Antibody Fv variants against an anti-sigma factor antagonist

The target was an anti-sigma factor antagonist from the bacterial family Streptosporangiaceae, possibly a single domain of the full protein.

Target sequence: MLEKTPLRTEVQSTAEGTVRLVLTGDLDYDTAAELFTLAQELFSADLRLLELDLSGLDFVDSSGVAALINVYNTARARNSAMRIIALTPYLRHLFKVTALDQVFELPPA

The site combined helices and loops. The helices supplied A33 and F36, much of the stretch from S62 to R76, and a largely hydrophobic surface from Y90 to V103. The loops carried the acidic D26, D28, D58 and D61 and the aromatic Y29 and F59.

Starting antibody Fv: VH: QVQLVQSGAEVKKPGSSVKVSCKASGYTISILETHWVRQAPGQGLEWMGEIFPGRGRTDYNQRFKGRVTITADESTSTAYMELSSLRSEDTAVYYCARPGVDGLVIGLIWGQGTLVTVSS VL: DIVMTQTPLSLSVTPGQPASISCRSSQSLLNGYGKSSLHWYLQKPGQSPQLLIYEASNRFSGVPDRFSGSGSGTDFTLKISRVEAEDVGVYYCMQSLEGRLTFGQGTKLEIK

Predicted complex (target, then binder):
């Protein structure tokens, strides 16, 4: 039985109205709520753009995917944006086969 | 198109073990978790466990912990479930399943099932 | 474990008539996004389960509109407005709120 890696989040202010959120570790059923709660707090502070750096995510399950979708939906509901600025080849492939690459607007390969 | 194709039916004696395979097509098995669920004749569905192949992480139903081992082989896009110390009550159809994602996370996509019969 | 309870366990329905199946969970299935992690499956004779309804009320692609789901929290209903012969099988609710999936006992639907 493998030990879980906790989700680590790092918030970086990059420009007025823009925050970069760097994720490392596991995004799964144990940690997905943590991401969503943080994103809700960021958007409630009049955030216009949330940039996600996903290059440090070692593991994402379907609960983690659901969290990313719901963060995206939260941004749209507030007339804000979510943009993925970095991800692994694994996540790019996952997003392509699940049609999420049409939702998230991924950076160039 | 994503499909899960399972190995064929097996007849086993009590006390032996069985290893059922589940091959994913249309993606590598390491993309999403694979669940194993069984159904005894005339009975409902019972979750056995899951594997996240990219890291080899497993989670088992406590009822089966100690007898079930779930593994995956990324090079062949195949997940495996091995059940040891078989008893007659382990006679069931064994399914693999994975989350369906099509712009949304939706329920499970199921393999065709593998009948395992345990008899003397 | 979250216990899922279906009623009835068996239905016999005249073709063209409605059917209704209830599913109750031992705790709320509302997730942190305000959606219920409750899904409905049909297992036709000799087949693997197939998805009908996800997140309590959303029809999966290709599922006829005579199927509908409703409910939130702990109480959920699957309705078939006009039962057809192809609807025969066993209906299951399933929760996915936690990593450990659990299923209702199933409701066998037959045509009279």
């Amino acid at each position: 039985m493998l030990e879980k890696t906790p989700l680590r989040t790092e918030v970086q202010s990059t420009a007025e109205g823009t925050v970069r959120l760097v994720l490392t570790g596991d995004l799964d059923y144990d940690t997905a709520a943590e991401l969503f709660t943080l994103a809700q707090e960021l958007f409630s502070a009049d955030l216009r753009l949330l940039e996600l750096d996903l290059s440090g995510l070692d593991f994402v399950d379907s609960s983690g995917v659901a969290a990313l979708i719901n963060v995206y939906n939260t941004a749209r509901a507030r007339n804000s944006a979510m943009r993925i600025i970095a991800l692994t080849p694994y996540l790019r492939h996952l997003f392509k086969v699940t049609a999420l690459d049409q939702v998230f607007e991924l950076p160039p390969a | 198109q994503v499909q899960l194709v399972q190995s064929g039916a097996e007849v086993k004696k009590p006390g032996s073990s069985v290893k059922v395979s589940c091959k994913a097509s249309g993606y590598t098995i390491s993309i999403l978790e694979t669940h194993w669920v069984r159904q005894a004749p005339g009975q409902g569905l019972e979750w056995m466990g899951e594997i996240f192949p990219g890291r080899g992480r497993t989670d088992y139903n406590q009822r089966f912990k100690g007898r079930v081992t779930i593994t995956a082989d990324e090079s062949t896009s195949t997940a495996y479930m091995e059940l040891s110390s078989l008893r007659s009550e382990d006679t069931a159809v064994y399914y693999c399943a994975r989350p369906g994602v099509d712009g949304l996370v939706i329920g499970l996509i199921w393999g065709q099932g593998t009948l395992v019969t345990v008899s003397s | 474990d979250i216990v899922m309870t279906q009623t009835p366990l068996s239905l016999s329905v005249t073709p063209g008539q409605p059917a209704s199946i209830s599913c109750r969970s031992s705790q709320s299935l509302l997730n942190g996004y305000g959606k219920s992690s409750l899904h409905w499956y049909l297992q036709k004779p000799g087949q693997s389960p197939q998805l009908l309804i996800y997140e309590a009320s959303n029809r999966f692609s290709g599922v006829p509109d005579r199927f509908s789901g409703s409910g939130s929290g702990t109480d959920f209903t699957l309705k078939i407005s006009r039962v057809e012969a192809e609807d025969v099988g066993v209906y299951y609710c399933m929760q996915s709120l936690e990593g450990r999936l659990t299923f209702g006992q199933g409701t066998k639907l037959e045509i009279k």

Residues are numbered sequentially along each chain, without an antibody numbering scheme. All structures and binding effects here were model predictions, and experiments might show something different.

Design 1. With heavy-chain I106→V in CDR-H3, the antibody seemed, in the prediction, to bind more strongly than the starting design. Neither side chain held a steady contact with the target, and elsewhere heavy-chain I31 lost its packing against target V97. The contacts did not explain the gain, though a side chain one carbon smaller may have sat more comfortably in the loop. The swap was carried forward.

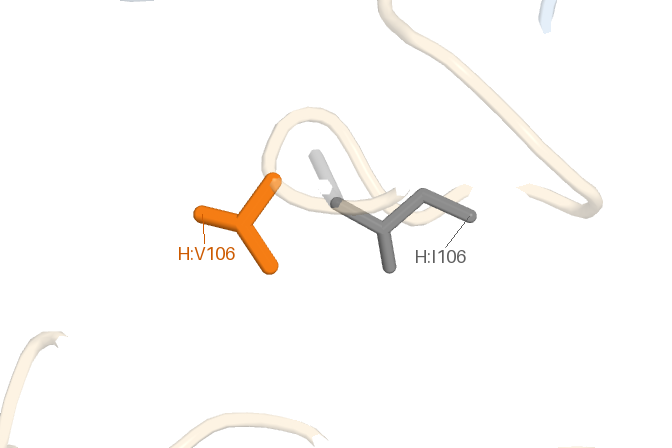
Heavy-chain I106→V, with the old side chain in gray and the new one in orange; target residues are blue in close-ups, but none is near enough to appear here. Each close-up shows one of several predicted models, with close polar atoms joined by dashes; only those that persist from model to model count as bonds in the text.

Design 2. The heavy-chain G54→P variant, altered in CDR-H2, looked like a worse binder in the model than the best design so far. Glycine had only grazed target F59, whereas proline rested against target Y90. The antibody shifted on the site, and heavy-chain R57 gained packing against target L2 and F59 and a salt bridge to target D26. Proline restricts a backbone that glycine leaves flexible, and in this setting that may have cost more than the new contacts returned. Glycine stayed.

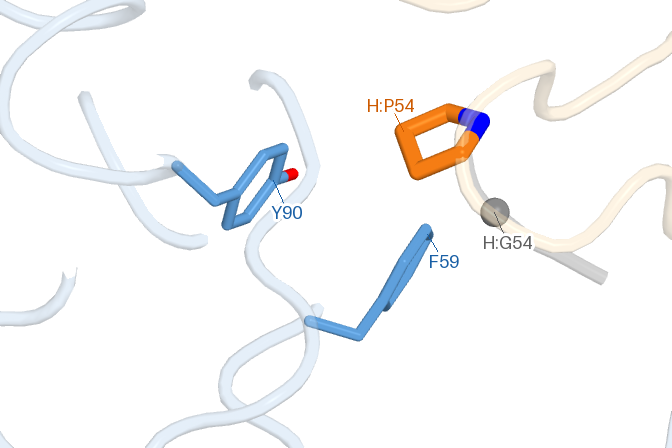
Heavy-chain G54→P beside target F59 and Y90.

Design 3. Carrying light-chain G32→I in CDR-L1, the antibody was predicted to outperform the best design so far. Glycine had made only glancing contact with target F36, while isoleucine packed against target A33 on the same helix. Heavy-chain I31 also regained target V97, and heavy-chain R57 formed a salt bridge with target D28. A branched hydrophobic side chain probably covered nonpolar surface that glycine had left open. The swap was kept.

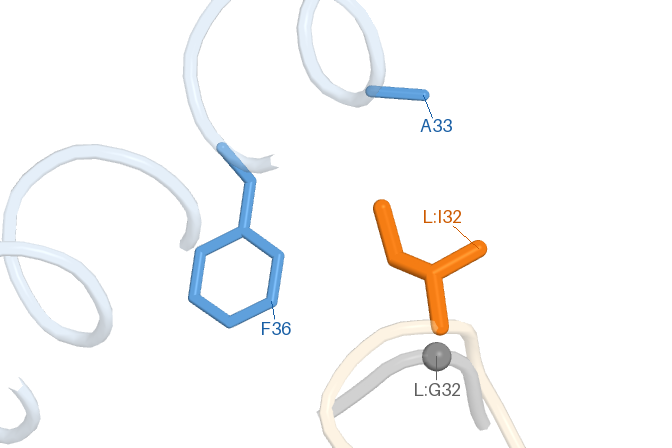
Light-chain G32→I beside target A33 and F36.

Design 4. Heavy-chain G54→P, now made alongside light-chain I32, was computed to be strongly destabilizing for binding relative to the best design so far. Glycine had no steady contact here, and proline again met target Y90, while heavy-chain I31 lost its own packing on that ring. Heavy-chain L32 gained contact with target L94, and heavy-chain R55 reached target L2 and T5. Proline may have displaced a more useful contact at Y90 in this variant. The swap was dropped.

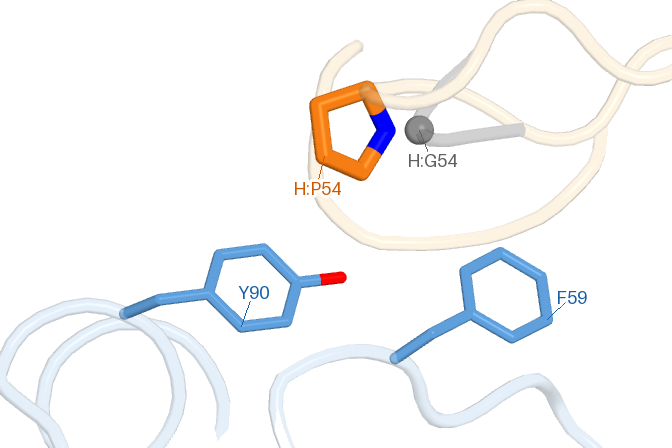
Heavy-chain G54→P with target F59 and Y90.

Design 5. Under heavy-chain R57→K in CDR-H2, predicted binding was about the same as for the best design so far. Arginine had formed a salt bridge with target D28, whereas lysine lay near the like charge of target K4. That exchange would ordinarily be unfavorable, so the salt bridge probably contributed little. Arginine was retained.

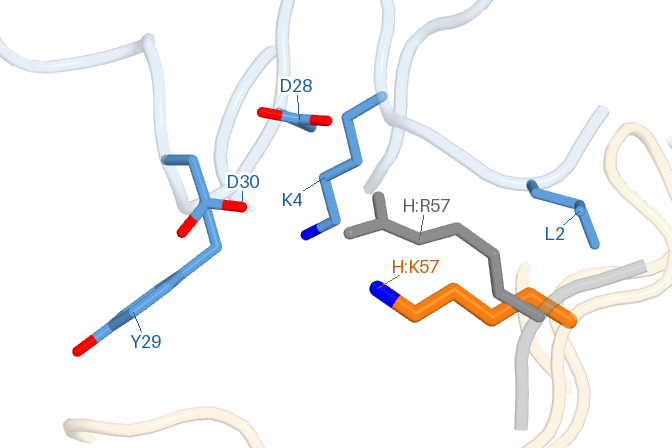
Heavy-chain R57→K among target L2, K4, D28, Y29 and D30.

Design 6. The light-chain G99→R variant, altered in CDR-L3, seemed in the model to bind more strongly than the best design so far. Glycine had no lasting contact, while arginine lay against target Y29. Its long side chain and flat, positively charged tip suit an aromatic ring, which may account for the gain. Elsewhere, heavy-chain L32 picked up target L94, heavy-chain R57 moved its salt bridge from target D28 to D61, and heavy-chain E33 came near that same acidic D61. The swap was carried forward.

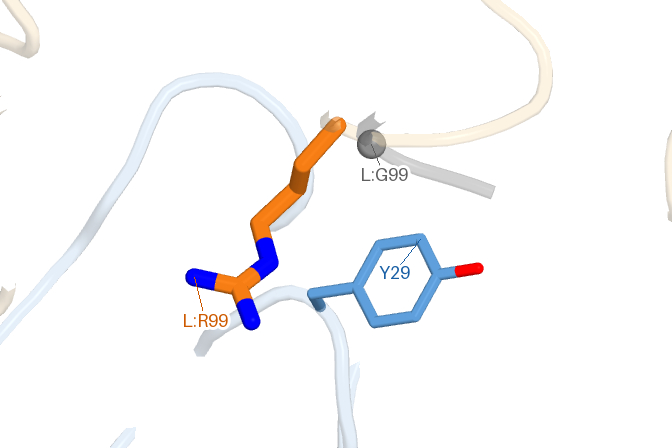
Light-chain G99→R beside target Y29.

Design 7. Heavy-chain G54→P, made with light-chain R99 in place, gave what looked like a worse predicted binder than the best design so far. Where glycine had no steady partner, proline this time packed against target F59. Heavy-chain R57 moved from target D61 back to D28, and light-chain I32 added target F36. These contacts did not clearly explain the loss, and the stiffer loop may again have fitted its surroundings poorly. Glycine stayed.

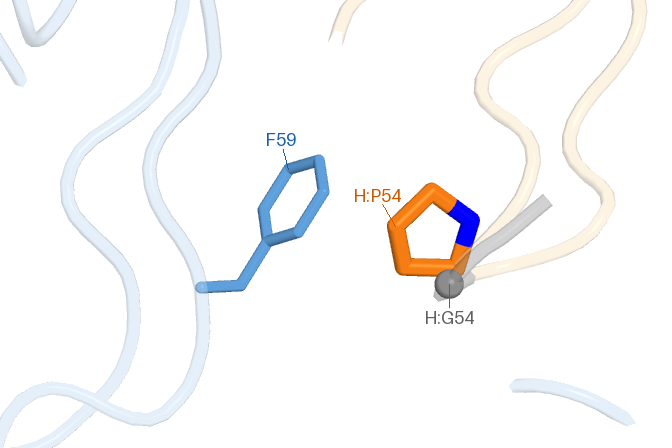
Heavy-chain G54→P beside target F59.

Design 8. Carrying light-chain Y33→N in CDR-L1, the antibody was predicted to fall far short of the best design so far. Tyrosine had spanned two target helices, packing against F36, A66, A67 and N70 and hydrogen bonding to the backbone of A67. Asparagine kept only target F36 and N70, and light-chain K35 lost its hydrogen bond to target N70. The small polar side chain apparently could neither fill the ring's space nor reach as far as its hydroxyl. Tyrosine was retained.

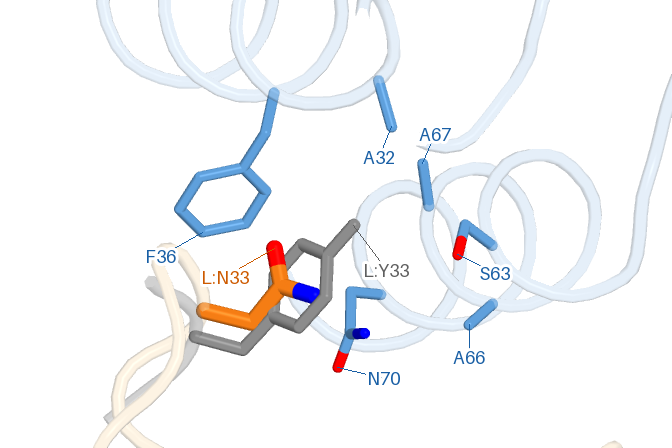
Light-chain Y33→N among target A32, F36, S63, A66, A67 and N70.

Design 9. Heavy-chain E33→R, light-chain I32→L and light-chain R99→P were together computed to be strongly destabilizing for binding relative to the best design so far. The CDR-H1 glutamate had hydrogen bonded to both the side chain and backbone of target S62, despite lying near the like charge of target D61. Arginine traded those bonds for a salt bridge to D61. On the light chain, leucine kept target A33 and added F36, and proline still met target Y29. Elsewhere, heavy-chain I31, heavy-chain R57 and light-chain K35 lost contacts with target H93, D61 and N70, respectively. Losing the S62 bonds was a plausible cause, but no swap was tested alone. None was kept.

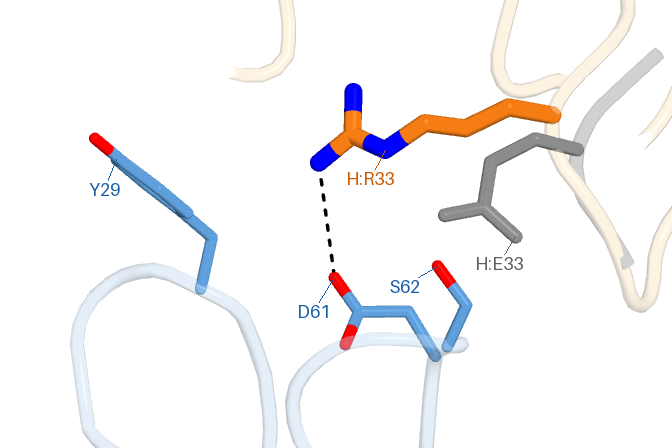
Heavy-chain E33→R with target Y29, D61 and S62.

Design 10. Under heavy-chain T28→S in CDR-H1, modelled binding was essentially unchanged from the best design so far. Both side chains only brushed target H93, so threonine's extra methyl group probably did little at this edge of the interface. Threonine stayed.

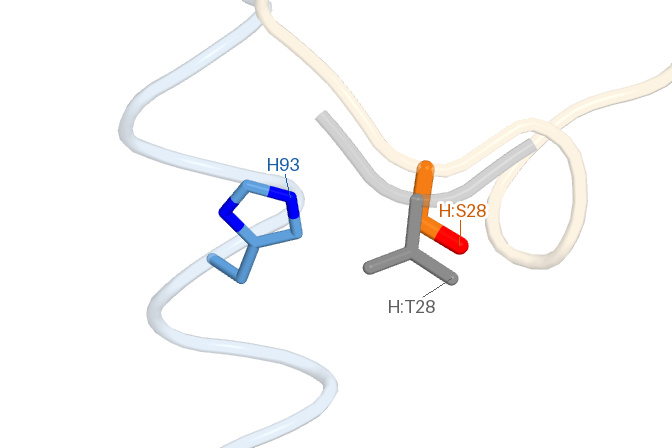
Heavy-chain T28→S beside target H93.

Design 11. With heavy-chain E33→N, heavy-chain D102→Q and light-chain R99→M, the antibody seemed, in the prediction, to bind far less strongly than the best design so far. Asparagine lost the glutamate's hydrogen bonds and packing at target S62 and scarcely reached target D61. In CDR-H3, aspartate had skimmed target T98 and A99, and glutamine skimmed only T98. Methionine preserved the packing against target Y29. As in design 9, the loss of the S62 bonds was a likely contributor, although both designs also replaced light-chain R99 and the effects could not be separated. All three swaps were dropped.

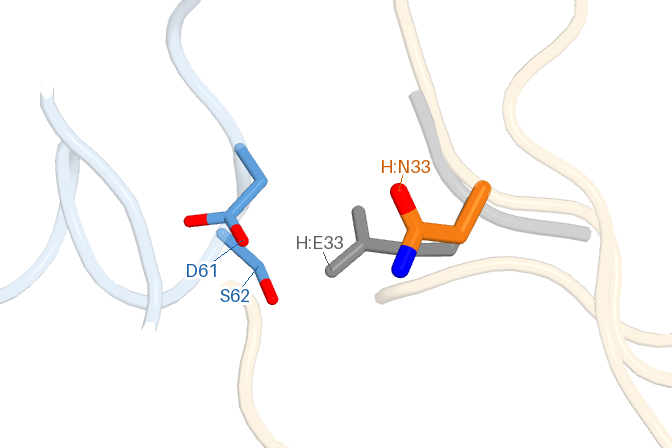
Heavy-chain E33→N with target D61 and S62.

Design 12. The variant combining heavy-chain R55→Y, light-chain I32→L and light-chain E98→R looked like a far worse binder in the model than the best design so far. The CDR-H2 arginine had formed a salt bridge with target D26 and packed against target F59. Tyrosine gave up the bridge, packed against target D58, F59 and Y90, and hydrogen bonded to the backbone of target V60. Leucine again added target F36 to A33, while light-chain position 98 lost a faint contact with target Y29. Heavy-chain R57 moved from target D61 to D26, the backbones of heavy-chain S30 and I31 bonded to target Y90, and heavy-chain G103 lost a backbone hydrogen bond with target T98. Removing a positive charge beside the acidic loops may have outweighed the added contacts, but no single swap could be blamed. None was kept.

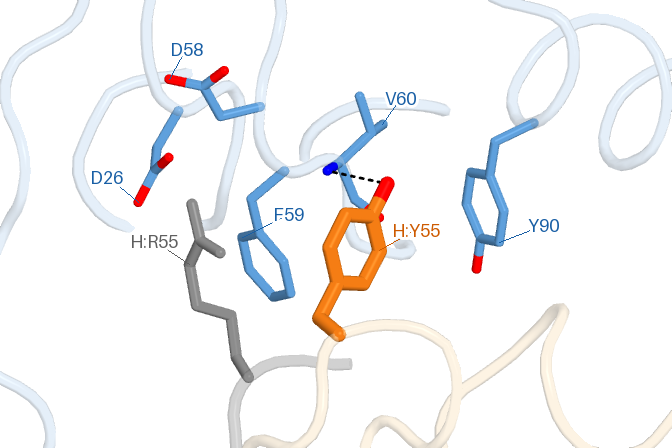
Heavy-chain R55→Y among target D26, D58, F59, V60 and Y90.

Design 13. Carrying heavy-chain G54→P, P99→W and G107→V, the antibody was predicted to outperform the best design so far. Proline 54 packed against both target F59 and Y90, where glycine had no steady contact. In CDR-H3, tryptophan 99 lay against target S62 as proline had, and position 107 had no steady contact before or after. The antibody shifted: heavy-chain L32 met target D61, heavy-chain R55 hydrogen bonded to target T5, and heavy-chain V101 met target T98. Heavy-chain G103 and V105 lost their respective contacts with target T98 and V65. Since G54→P alone had been unfavorable each time, the bulkier CDR-H3 residues may have reseated the antibody so that proline fitted, or may simply have outweighed its cost. All three swaps were carried forward.

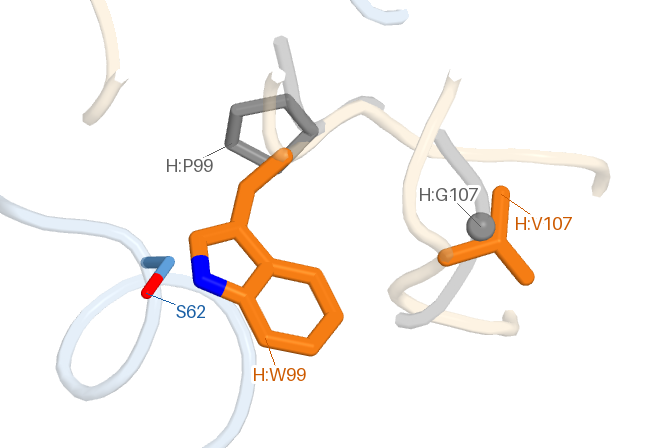
Heavy-chain P99→W and G107→V with target S62.

Design 14. Heavy-chain L32→T in CDR-H1 was computed to be destabilizing for binding relative to the best design so far. Leucine had packed against target D61 and L94, whereas threonine held no steady contact. Across the interface, light-chain Y33 lost its packing and hydrogen bond at target A67, and light-chain K35 lost its bond to target N70. Light-chain I32 gained target F36, and light-chain R99 formed a salt bridge with target D30. The shorter, more polar threonine probably left a hydrophobic gap that these gains did not offset. Leucine was retained.

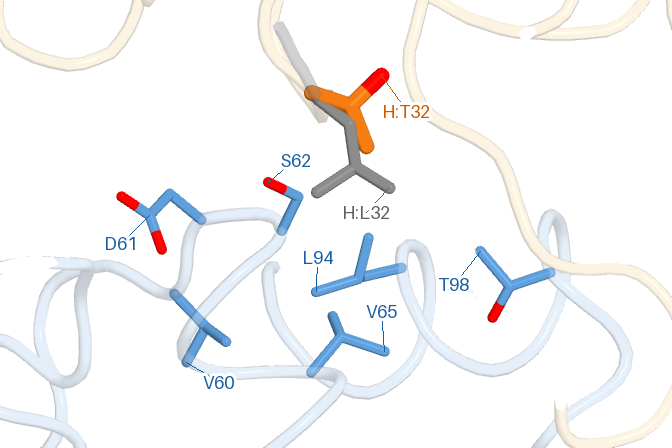
Heavy-chain L32→T among target V60, D61, S62, V65, L94 and T98.

Design 15. Under heavy-chain I31→M in CDR-H1, expected binding stayed about level with the best design so far. Both side chains packed against target Y90, H93 and L94, suggesting that this helical face accepted either a branched or an unbranched hydrophobic residue of similar size. Isoleucine stayed.

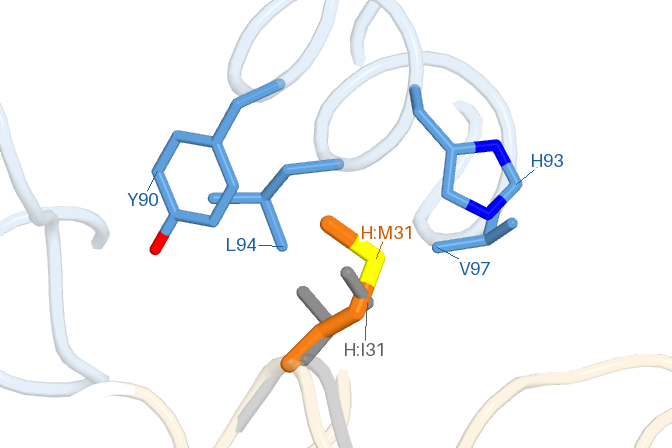
Heavy-chain I31→M with target Y90, H93, L94 and V97.

Design 16. The light-chain K35→T variant, altered in CDR-L1, seemed in the model to bind about as strongly as the best design so far. Lysine had hydrogen bonded to target N70, and threonine made no steady contact. That bond was probably worth little, perhaps because water could readily replace it. Lysine was retained.

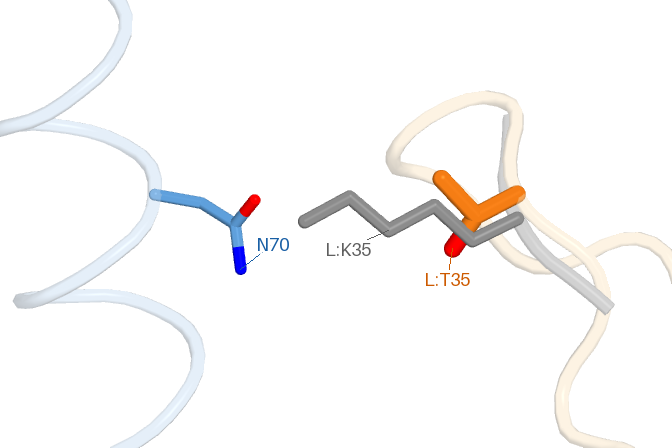
Light-chain K35→T beside target N70.

The best design overall was design 13, which was predicted to bind far better than the start and had a confidently modelled interface. It carried heavy-chain G54→P, P99→W, I106→V and G107→V, with light-chain G32→I and G99→R.

Final antibody Fv: VH: QVQLVQSGAEVKKPGSSVKVSCKASGYTISILETHWVRQAPGQGLEWMGEIFPPRGRTDYNQRFKGRVTITADESTSTAYMELSSLRSEDTAVYYCARWGVDGLVVVLIWGQGTLVTVSS VL: DIVMTQTPLSLSVTPGQPASISCRSSQSLLNIYGKSSLHWYLQKPGQSPQLLIYEASNRFSGVPDRFSGSGSGTDFTLKISRVEAEDVGVYYCMQSLERRLTFGQGTKLEIK

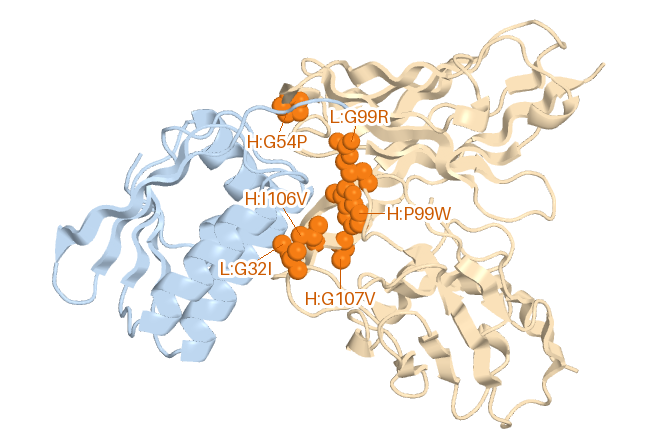
The whole final complex, with the target in pale blue, the antibody in pale orange and the side chains that differ from the start as orange spheres.

On the light chain, the predictions favored tyrosine at position 33, lying between target F36 and the helix bearing A66, A67 and N70. They also preferred isoleucine at light-chain 32, against target A33, and arginine at light-chain 99, against target Y29, to glycine at either place.

On the heavy chain, they favored leucine at 32 against target L94 and accepted isoleucine or methionine at 31. Glutamate at heavy-chain 33, bonded to target S62, and arginine at heavy-chain 55, paired with target D26, appeared worth keeping, though that evidence came from combined swaps. Valine was preferred to isoleucine at heavy-chain 106, and it packed against target A66 in the final model. Heavy-chain P54 was favored only together with W99 and V107. Heavy-chain Y27, F52, V101 and L104 supplied further packing but were never varied, while heavy-chain 28 and 57 and light-chain 35 each tolerated the one swap tried.

The predictions argued against small polar residues at light-chain 33 or heavy-chain 32, against proline at heavy-chain 54 on its own, and against combinations that gave up the hydrogen bonds to target S62, even in exchange for a better charge match with target D61.